User: The target is 5-formyltetrahydrofolate cyclo-ligase from Leptospira, or possibly one domain of it: MKLQSRNALRTLLTLLEEREKKDLAILEFLKEITFDARKIIAYSPDKWEVKVDPKVLGWEHSGKEIYFPRIQDEKLEFILPEAWESGPFGILEPKGTKTLNFKDAEWIIVPALGYDQLGYRLGRGGGFYDRTLFEMDFTKLIGLTYEELFPASFAKEDHDIRVGTIVTEKKIYQIV

The starting binder is a nanobody: EVQLVESGGGLVQAGGSLRLSCVASGITRSPEAYAWYRQPPGNERDWVATIFRKNTIAADSVKGRFTVSRDNAKNTLYLQMNSLEPEDTATYYCWDIFKVIWGQGTLVTVSS

Structure prediction before any mutation:
């Protein structure tokens, strides 16, 4: 069930029009939400994910600290990047000495293929975010998706995390 | 509740054509997204084609031979299958992607 839903959402993403424009609109909302935040966890997007770009967000000269995930064992650690290297699965991973405990992040922006109407996330299937963030206050998590793909439906598991805020190119949804 | 009912399957000689239909009933969301899958005898379900709004994509194995379309007025999804081959023999299913709902399937048998 989840594999079929993941493949279907990937196919819909290939059929989605104007993704670049939609990504930019999503980032404008994200900029507003994160304006006063100092410590943020973000992600390095693959081709299926909303293109979070710190340059477009104005984060590079803001005094904010932006941490990125690196796989460590079966979980994620969050590193302030000093450099980048290729990691598992062809995704860039940060190199650096400063780390952040996820509980200290003001916002955590998570990647997904889609979200349901309750904020549950459908990821790529590796389970790294679910295992790492199971204790996190879901109101600190932001999910990004496209209006035409939201909400999606998919099978849920007990360990699946949810996000408290979902941003599309058209609006911000607060999950209660 | 959304329900999907496939029809139009049957026996056809290699080289022939069939058009499958999938009638959707119940409350749906906008935009809608549907896919055709097929299950060859003794095998798992394979993706065939997807339609999202007016845009379509098909698996390489059927590209150029199968066309998916939708009649919004009739709430009906179609799969036009041309140049059929014995390897196309399968039960064909339609699937509502956003509701995660399957139809019951319609059998297509292609004889040599």
């Amino acid at each position: 069930m989840k594999l079929q839903s993941r493949n279907a959402l990937r196919t819909l993403l290939t059929l989605l029009e104007e993704r670049e424009k939609k990504d930019l609109a999503i980032l404008e909302f994200l900029k507003e939400i994160t304006f006063d935040a100092r410590k943020i966890i973000a992600y390095s997007p693959d081709k299926w994910e909303v293109k979070v770009d710190p340059k477009v967000l104005g984060w590079e000269h803001s005094g904010k600290e932006i941490y990125f995930p690196r796989i460590q064992d079966e979980k994620l650690e969050f590193i302030l990047p000093e450099a980048w290297e290729s990691g598992p699965f062809g995704i860039l991973e940060p190199k650096g000495t400063k780390t952040l405990n996820f509980k200290d992040a003001e916002w955590i922006i998570v990647p997904a293929l889609g979200y349901d109407q309750l904020g549950y996330r459908l990821g790529r299937g590796g389970g790294f975010y679910d295992r790492t963030l199971f204790e996190m206050d879901f109101t600190k998590l932001i999910g990004l998706t496209y209006e035409e793909l939201f909400p999606a439906s998919f099978a849920k598991e007990d360990h699946d995390i949810r996000v408290g805020t979902i941003v599309t190119e058209k609006k911000i949804y607060q999950i209660v | 509740e959304v329900q999907l009912v496939e029809s139009g399957g049957g026996l056809v000689q290699a080289g022939g054509s069939l058009r499958l239909s999938c009638v959707a009933s119940g409350i749906t969301r906008s935009p809608e997204a549907y896919a055709w899958y097929r299950q060859p005898p003794g095998n798992e379900r394979d993706w065939v084609a997807t339609i999202f709004r007016k845009n379509t994509i098909a698996a390489d194995s059927v590209k150029g031979r199968f066309t998916v379309s939708r009649d919004n007025a009739k709430n009906t999804l179609y799969l036009q299958m041309n140049s059929l081959e014995p390897e196309d023999t399968a039960t064909y299913y339609c699937w509502d992607i956003f509701k995660v709902i399957w139809g019951q399937g319609t059998l297509v048998t292609v004889s040599s």

Where do they meet?

Expert: Every structure and outcome here is a computational prediction, untested by experiment. Numbering runs sequentially along each chain, not by an antibody scheme.

The site combines a target helix bearing Q4, A8, T11, L12 and L15 with loop residues L16, E17 and E148 to A155. The nanobody covers the helix with A33 in CDR1, T50, F52, N55 and I57 in CDR2, W95, I97 and F98 in CDR3, and framework W102. Its R29, P31, R53, F98 and V100 meet the loop running from target E148. This design is the first template, and any design that outranks the template replaces it.

User: How would you categorise S30G with I97F: predicted to enhance affinity, reduce it or leave it alone?

Expert: Strongly affinity-reducing, by prediction. In the template, binder S30 has no steady target contact, while I97 rests against target A8 and L12. The mutant has no reliable pose. A ring may fit poorly at 97, or glycine may loosen CDR1, and this design cannot separate the two.

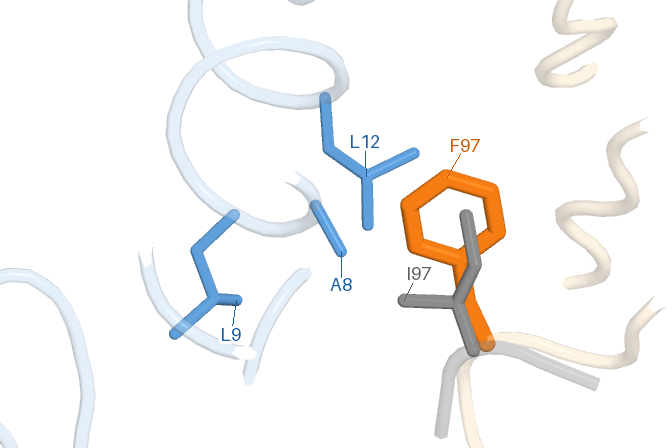
I97F near target A8, L9 and L12, with the old side chain gray, the new one orange and target residues blue. Dashes in these pictures mark polar contacts in a single prediction; the description keeps to bonds found in a majority of the models.

User: Do I57A, A58Y and F98L together hurt predicted binding?

Expert: No, they help, and this becomes the template. Binder L98 keeps the phenylalanine's contacts with target L12 and L149 and its backbone hydrogen bonds to S153, and also reaches A152. Binder A57 still touches target L15, and position 58 has no steady contact before or after. Elsewhere, binder F52 picks up target E148, while R29 loses its hydrogen bond to that residue's backbone. Leucine may fit the loop more neatly, but no single mutation can take the credit.

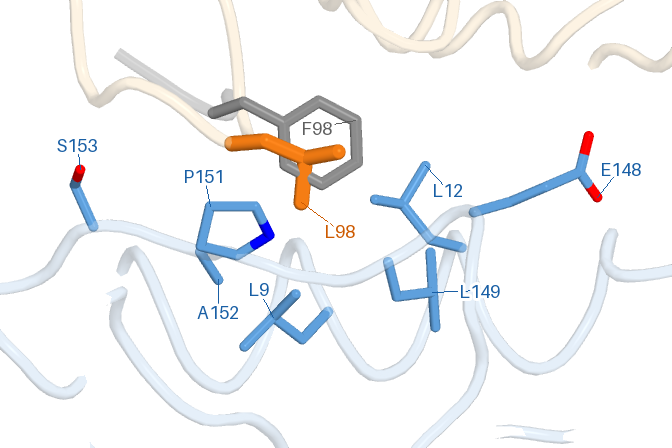
F98L among target L12, L149, A152 and S153.

User: What happens to binding when the binder carries A33P, F52L and I97F?

Expert: It is predicted to deteriorate sharply. In the template, all three positions touch target L12, and binder F52 also spans target L15, L16, E148 and L149. The mutant cannot be placed with confidence. I97F recurs from the first design, which makes it a suspect.

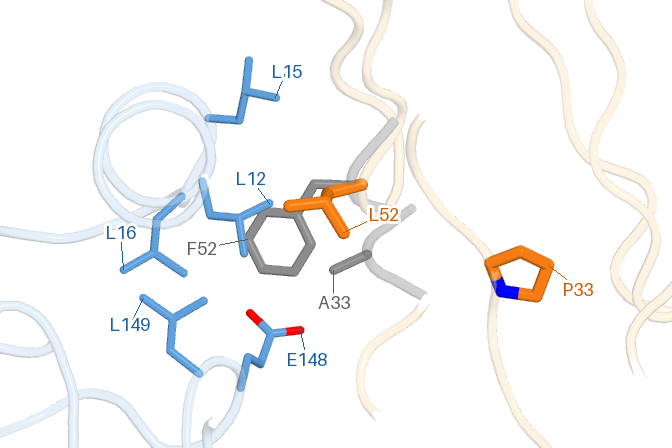
F52L and A33P, laid onto the template's pose, near target L12, L15, L16 and L149.

User: Can the L98D variant out-bind the template in the predictions?

Expert: No, it falls far short, with no dependable pose. Binder L98 lies against target L12, L149 and A152. Aspartate probably puts a charge on that nonpolar patch, close to the similarly charged target E148.

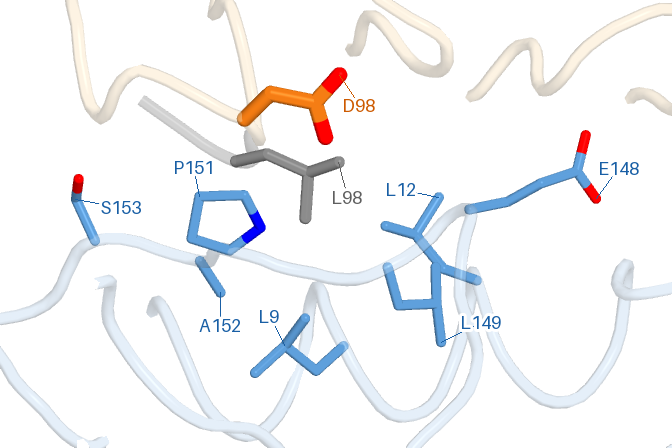
L98D, laid onto the template's pose, near target L12, E148, L149 and A152.

User: Does predicted binding survive I97F alone?

Expert: No, it weakens greatly. The isoleucine's packing against target A8 and L12 gives way to an uncertain pose. This mutation is therefore enough to account for both earlier losses that include it. Hydrophobicity alone does not suffice here, and the larger, flat ring probably fits the helix surface badly.

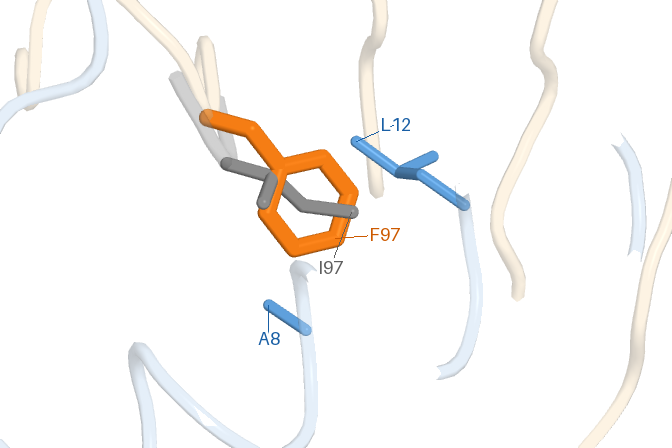
I97F beside target A8 and L12.

User: Which category do F52L, N55F and I97R fall into together?

Expert: They are predicted to reduce affinity severely, and no convincing complex forms. In the template, binder N55 hydrogen-bonds to target E17 and the backbone of L15, which a phenylalanine side chain cannot do. Arginine brings a charge to the nonpolar spot at target A8 and L12. Either could be responsible, and the effect of shrinking binder F52 cannot be read here.

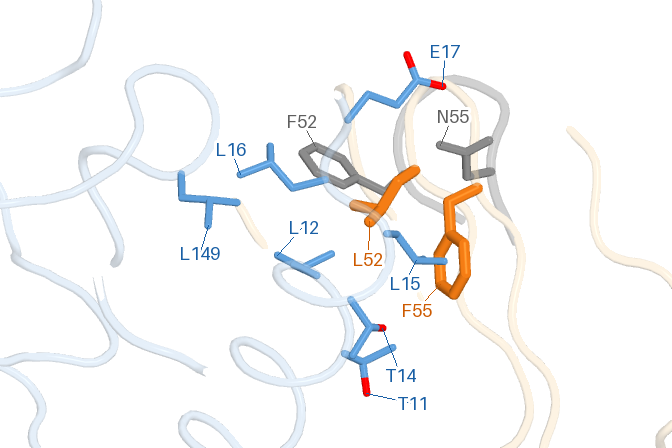
F52L and N55F, laid onto the template's pose, near target L12, L15, L16 and E17.

User: Does T50A hurt the binder's predicted binding?

Expert: Yes, badly. Binder T50 sits against target T11, whereas alanine only grazes T11 and L15. Losing the threonine's methyl and hydroxyl probably leaves this part of the interface underfilled.

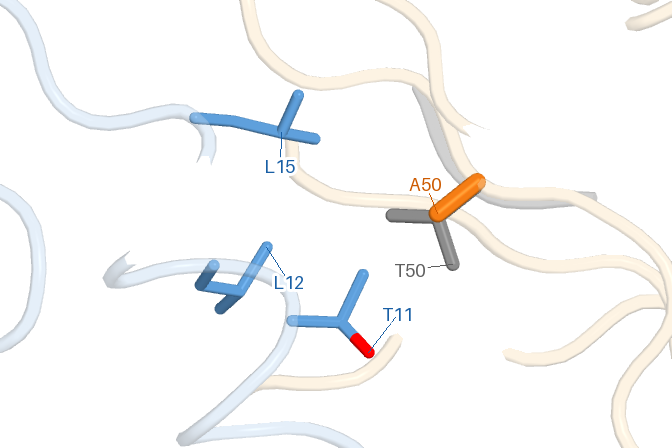
T50A facing target T11, L12 and L15.

User: What happens to binding with T50L?

Expert: The prediction is a steep decline. Leucine keeps the contact with target T11 and adds L12, but binder N55 loses its hydrogen bond to target E17, and binder A57 comes off target L15. The longer side chain seems to displace its CDR2 neighbours. Taken with the alanine result, this suggests that position 50 needs something close to threonine in size and shape.

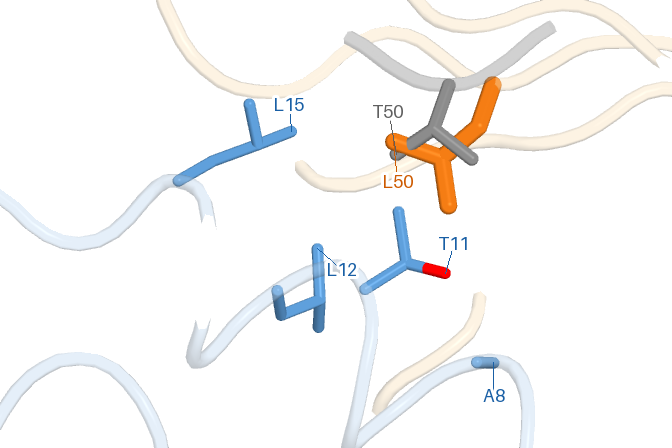
T50L near target A8, T11, L12 and L15.

User: Is F52Y with I97L expected to out-bind the template?

Expert: No, it falls well short, and its placement is unreliable. Tyrosine adds a hydroxyl where binder F52 meets target L12, L15, L16 and L149, a poor setting for a polar group. Leucine shifts the branch point of the side chain facing target A8 and L12. Either could matter.

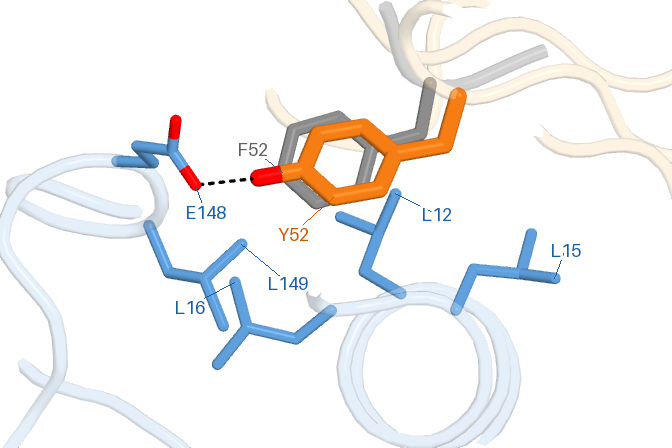
F52Y among target L12, L15, L16, E148 and L149.

User: Does binding come through T50Y, F52V and L98W intact?

Expert: No, it is predicted to weaken drastically, with no settled pose. Large rings replace binder T50, beside target T11, and binder L98, beside target L149 and A152. Valine also shortens the reach of position 52 toward the target's leucines. Crowding and lost packing are both plausible.

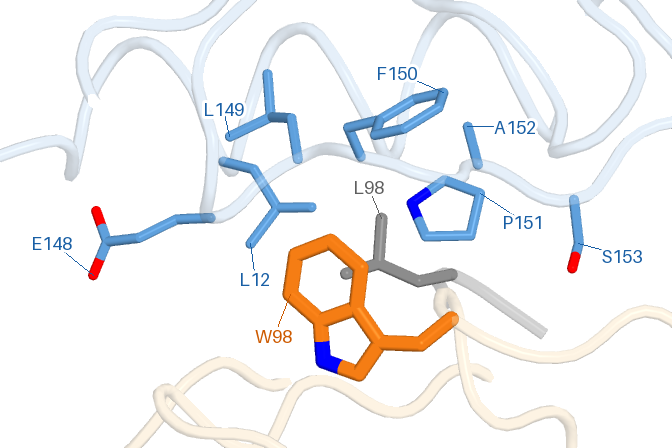
L98W near target L12, L149, A152 and S153.

User: How would you categorise R53K with I97F?

Expert: As heavily affinity-reducing in the prediction, which gives no trustworthy pose. Binder R53 forms a salt bridge with target E148, and lysine could in principle do the same. Since I97F already does this much damage alone, the design says little about lysine.

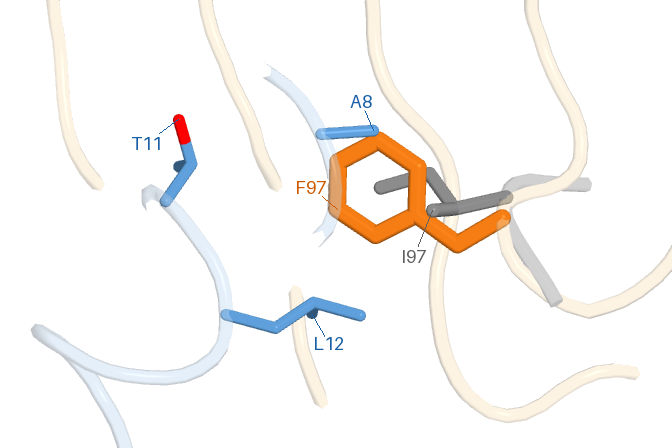
I97F near target A8, T11 and L12.

User: Do A33P and F52L hurt predicted binding?

Expert: No, they improve it, and the pair joins the template. Binder P33 touches target L12 as alanine did. Binder L52 keeps target L15 and L16 but gives up L12, E148 and L149. Binder T50 gains target L15, while binder P31 leaves target E148 and binder L98 leaves target L12.

These mostly lost contacts do not explain the gain. Proline may stiffen the end of CDR1, or leucine may let CDR2 settle closer, but neither is tested alone. The pair's earlier loss evidently comes from the accompanying I97F.

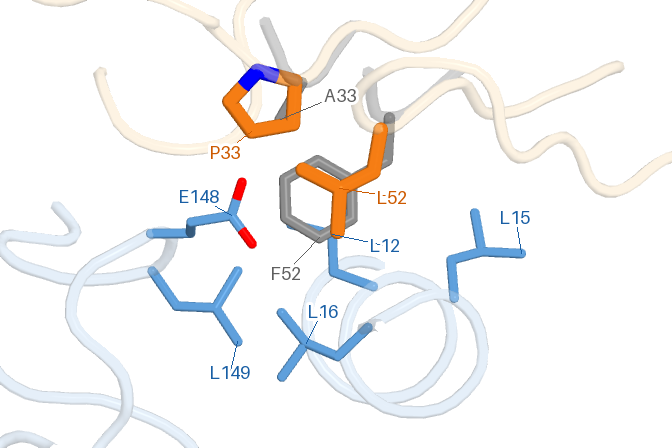
F52L and A33P near target L12, L15, L16 and L149.

User: What happens to binding when the binder carries V100N?

Expert: It is predicted to improve, so N100 is carried forward. Asparagine lies against target S153 just as valine did. Binder L98 loses a hydrogen bond to S153 but keeps the one between their backbones. No new contact explains the gain, though an amide may suit the surroundings of a polar serine better than valine does.

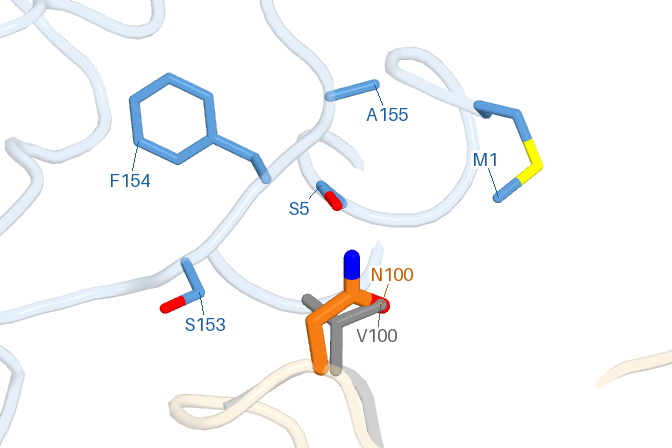
V100N near target S5, S153, F154 and A155.

User: Can the I97Y variant out-bind this template?

Expert: No, it is predicted to fall far short. Tyrosine leaves target A8, keeps L12, reaches L9, L149 and A152, and hydrogen-bonds to the backbone of L149. Binder W47, T50 and N100 gain contacts too. However, binder L98 loses target A152 and its backbone pairing with S153, and binder W95 loses target Q4. The ring seems to pull CDR3 out of position, at a cost the new contacts do not repay.

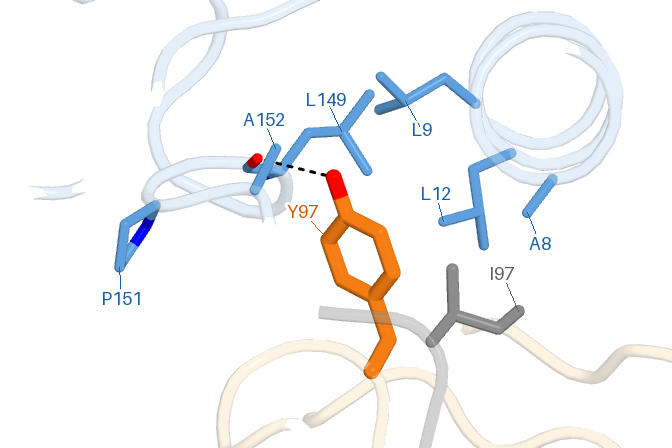
I97Y among target A8, L9, L12, L149 and A152.

User: Does predicted binding survive T50D, T56F and I97K?

Expert: No, it drops steeply, and the pose becomes uncertain. Charges replace binder T50, against target T11 and L15, and binder I97, against target A8 and L12. Burying either would probably be costly. Binder T56 only brushes target L15 in the template, and the ring's effect there is unknown.

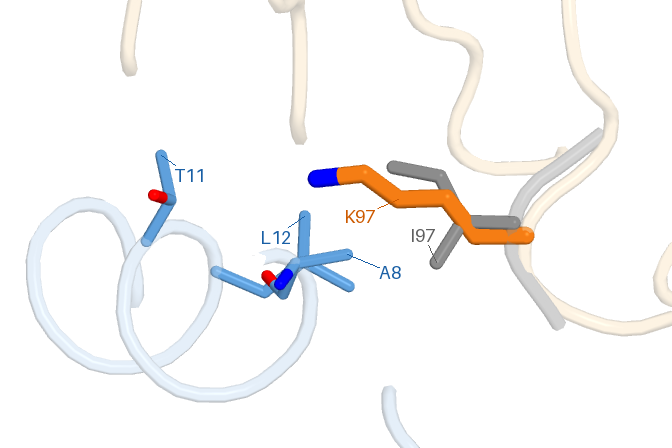
I97K, laid onto the template's pose, near target A8, T11 and L12.

User: Into which category does N55T with L98Y go?

Expert: Sharply affinity-reducing, as modelled, with no credible placement. Threonine may not reproduce binder N55's hydrogen bonds to target L15 and E17. Tyrosine adds bulk and a hydroxyl beside target L149 and A152. The starting design accommodates phenylalanine at 98, so a ring as such is not a sufficient explanation.

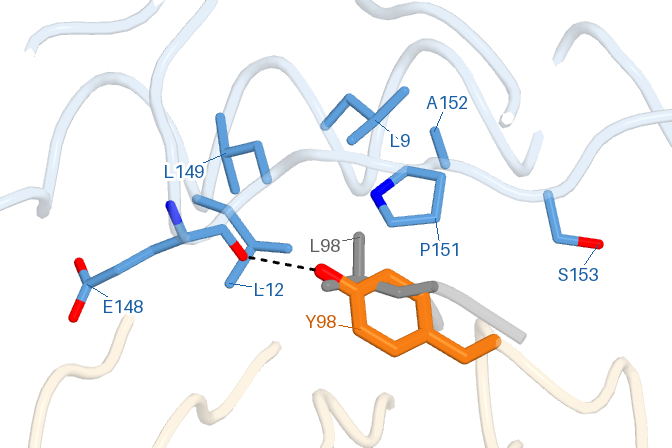
L98Y near target L12, L149, A152 and S153.

User: Are R53N, N55S and I97L expected to hurt binding?

Expert: Yes, considerably. Binder S55 retains the hydrogen bonds to target L15 and E17, binder L97 still meets target A8 and L12, and binder R29 gains a hydrogen bond to the backbone of target F150. The clearest loss is at binder position 53, where packing and a salt bridge with target E148 become a neutral hydrogen bond. That is a plausible cause, though I97L also appears in an earlier losing design.

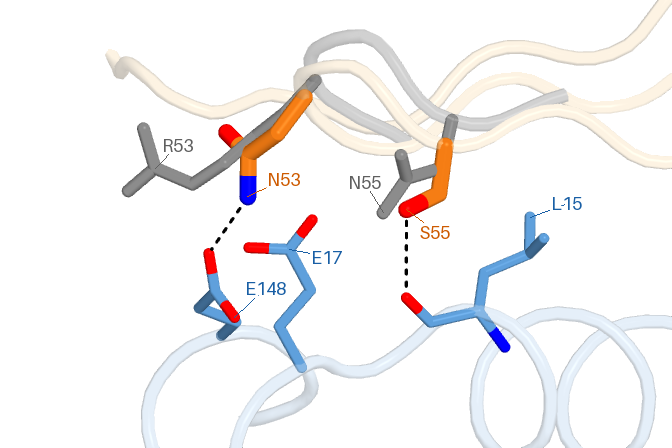
N55S and R53N near target L15, E17 and E148.

User: What happens to binding with A57W and N100I?

Expert: It is predicted to fall off markedly, leaving no reliable pose. Tryptophan may crowd target L15, which binder A57 already touches. Isoleucine restores a nonpolar group beside target S153, where asparagine outperforms valine. Earlier templates hold a pose with valine there, so the tryptophan is the likelier cause, though it is not isolated.

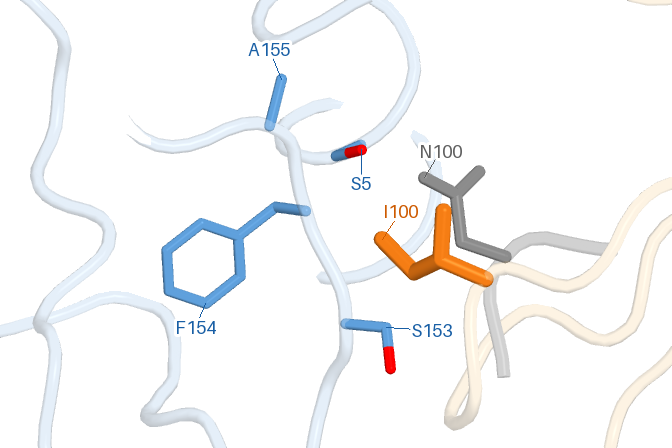
N100I near target S5, S153, F154 and A155.

User: Which design comes out best overall?

Expert: The template carrying A33P, F52L, I57A, A58Y, F98L and V100N. It is predicted to bind far better than the start, with a confidently modelled interface. Its sequence is: EVQLVESGGGLVQAGGSLRLSCVASGITRSPEPYAWYRQPPGNERDWVATILRKNTAYADSVKGRFTVSRDNAKNTLYLQMNSLEPEDTATYYCWDILKNIWGQGTLVTVSS

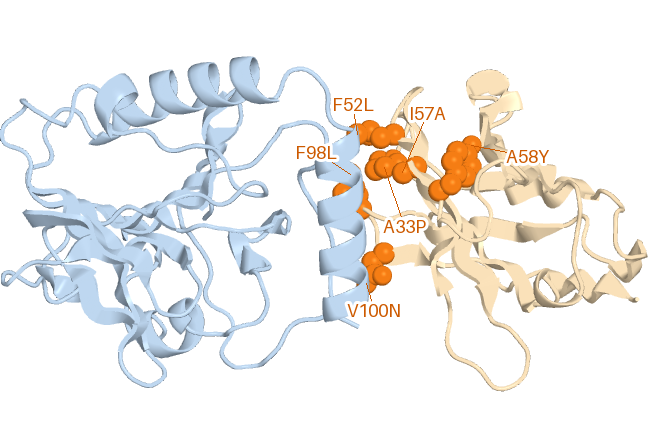
The whole final complex, with the target pale blue, the binder pale orange and the side chains that differ from the start as orange spheres.

User: What does this target want from a binder?

Expert: The predictions favor compact side chains along the target helix. Binder I97 suits target A8 and L12, and binder T50 suits target T11 and L15. Binder P33, L52 and A57 cover the target's L12, L15 and L16, although each arrives with other mutations. Binder W95 and W102, never varied, meet the helix around target Q4.

At the loops, the predictions favor binder L98 against target L149 and A152, with its backbone paired to S153, and a polar N100 alongside. The best design also keeps binder R53's salt bridge to target E148 and binder N55's hydrogen bonds to target L15 and E17, though neither position is tested alone.

The clearest things to avoid are an aromatic ring at 97, a negative charge at 98, and shrinking or lengthening T50. Charges at 50 or 97 and tryptophan at 57 are suspect too, but appear only in combinations. Extra contacts do not pay in these predictions when they displace the ones their neighbours make.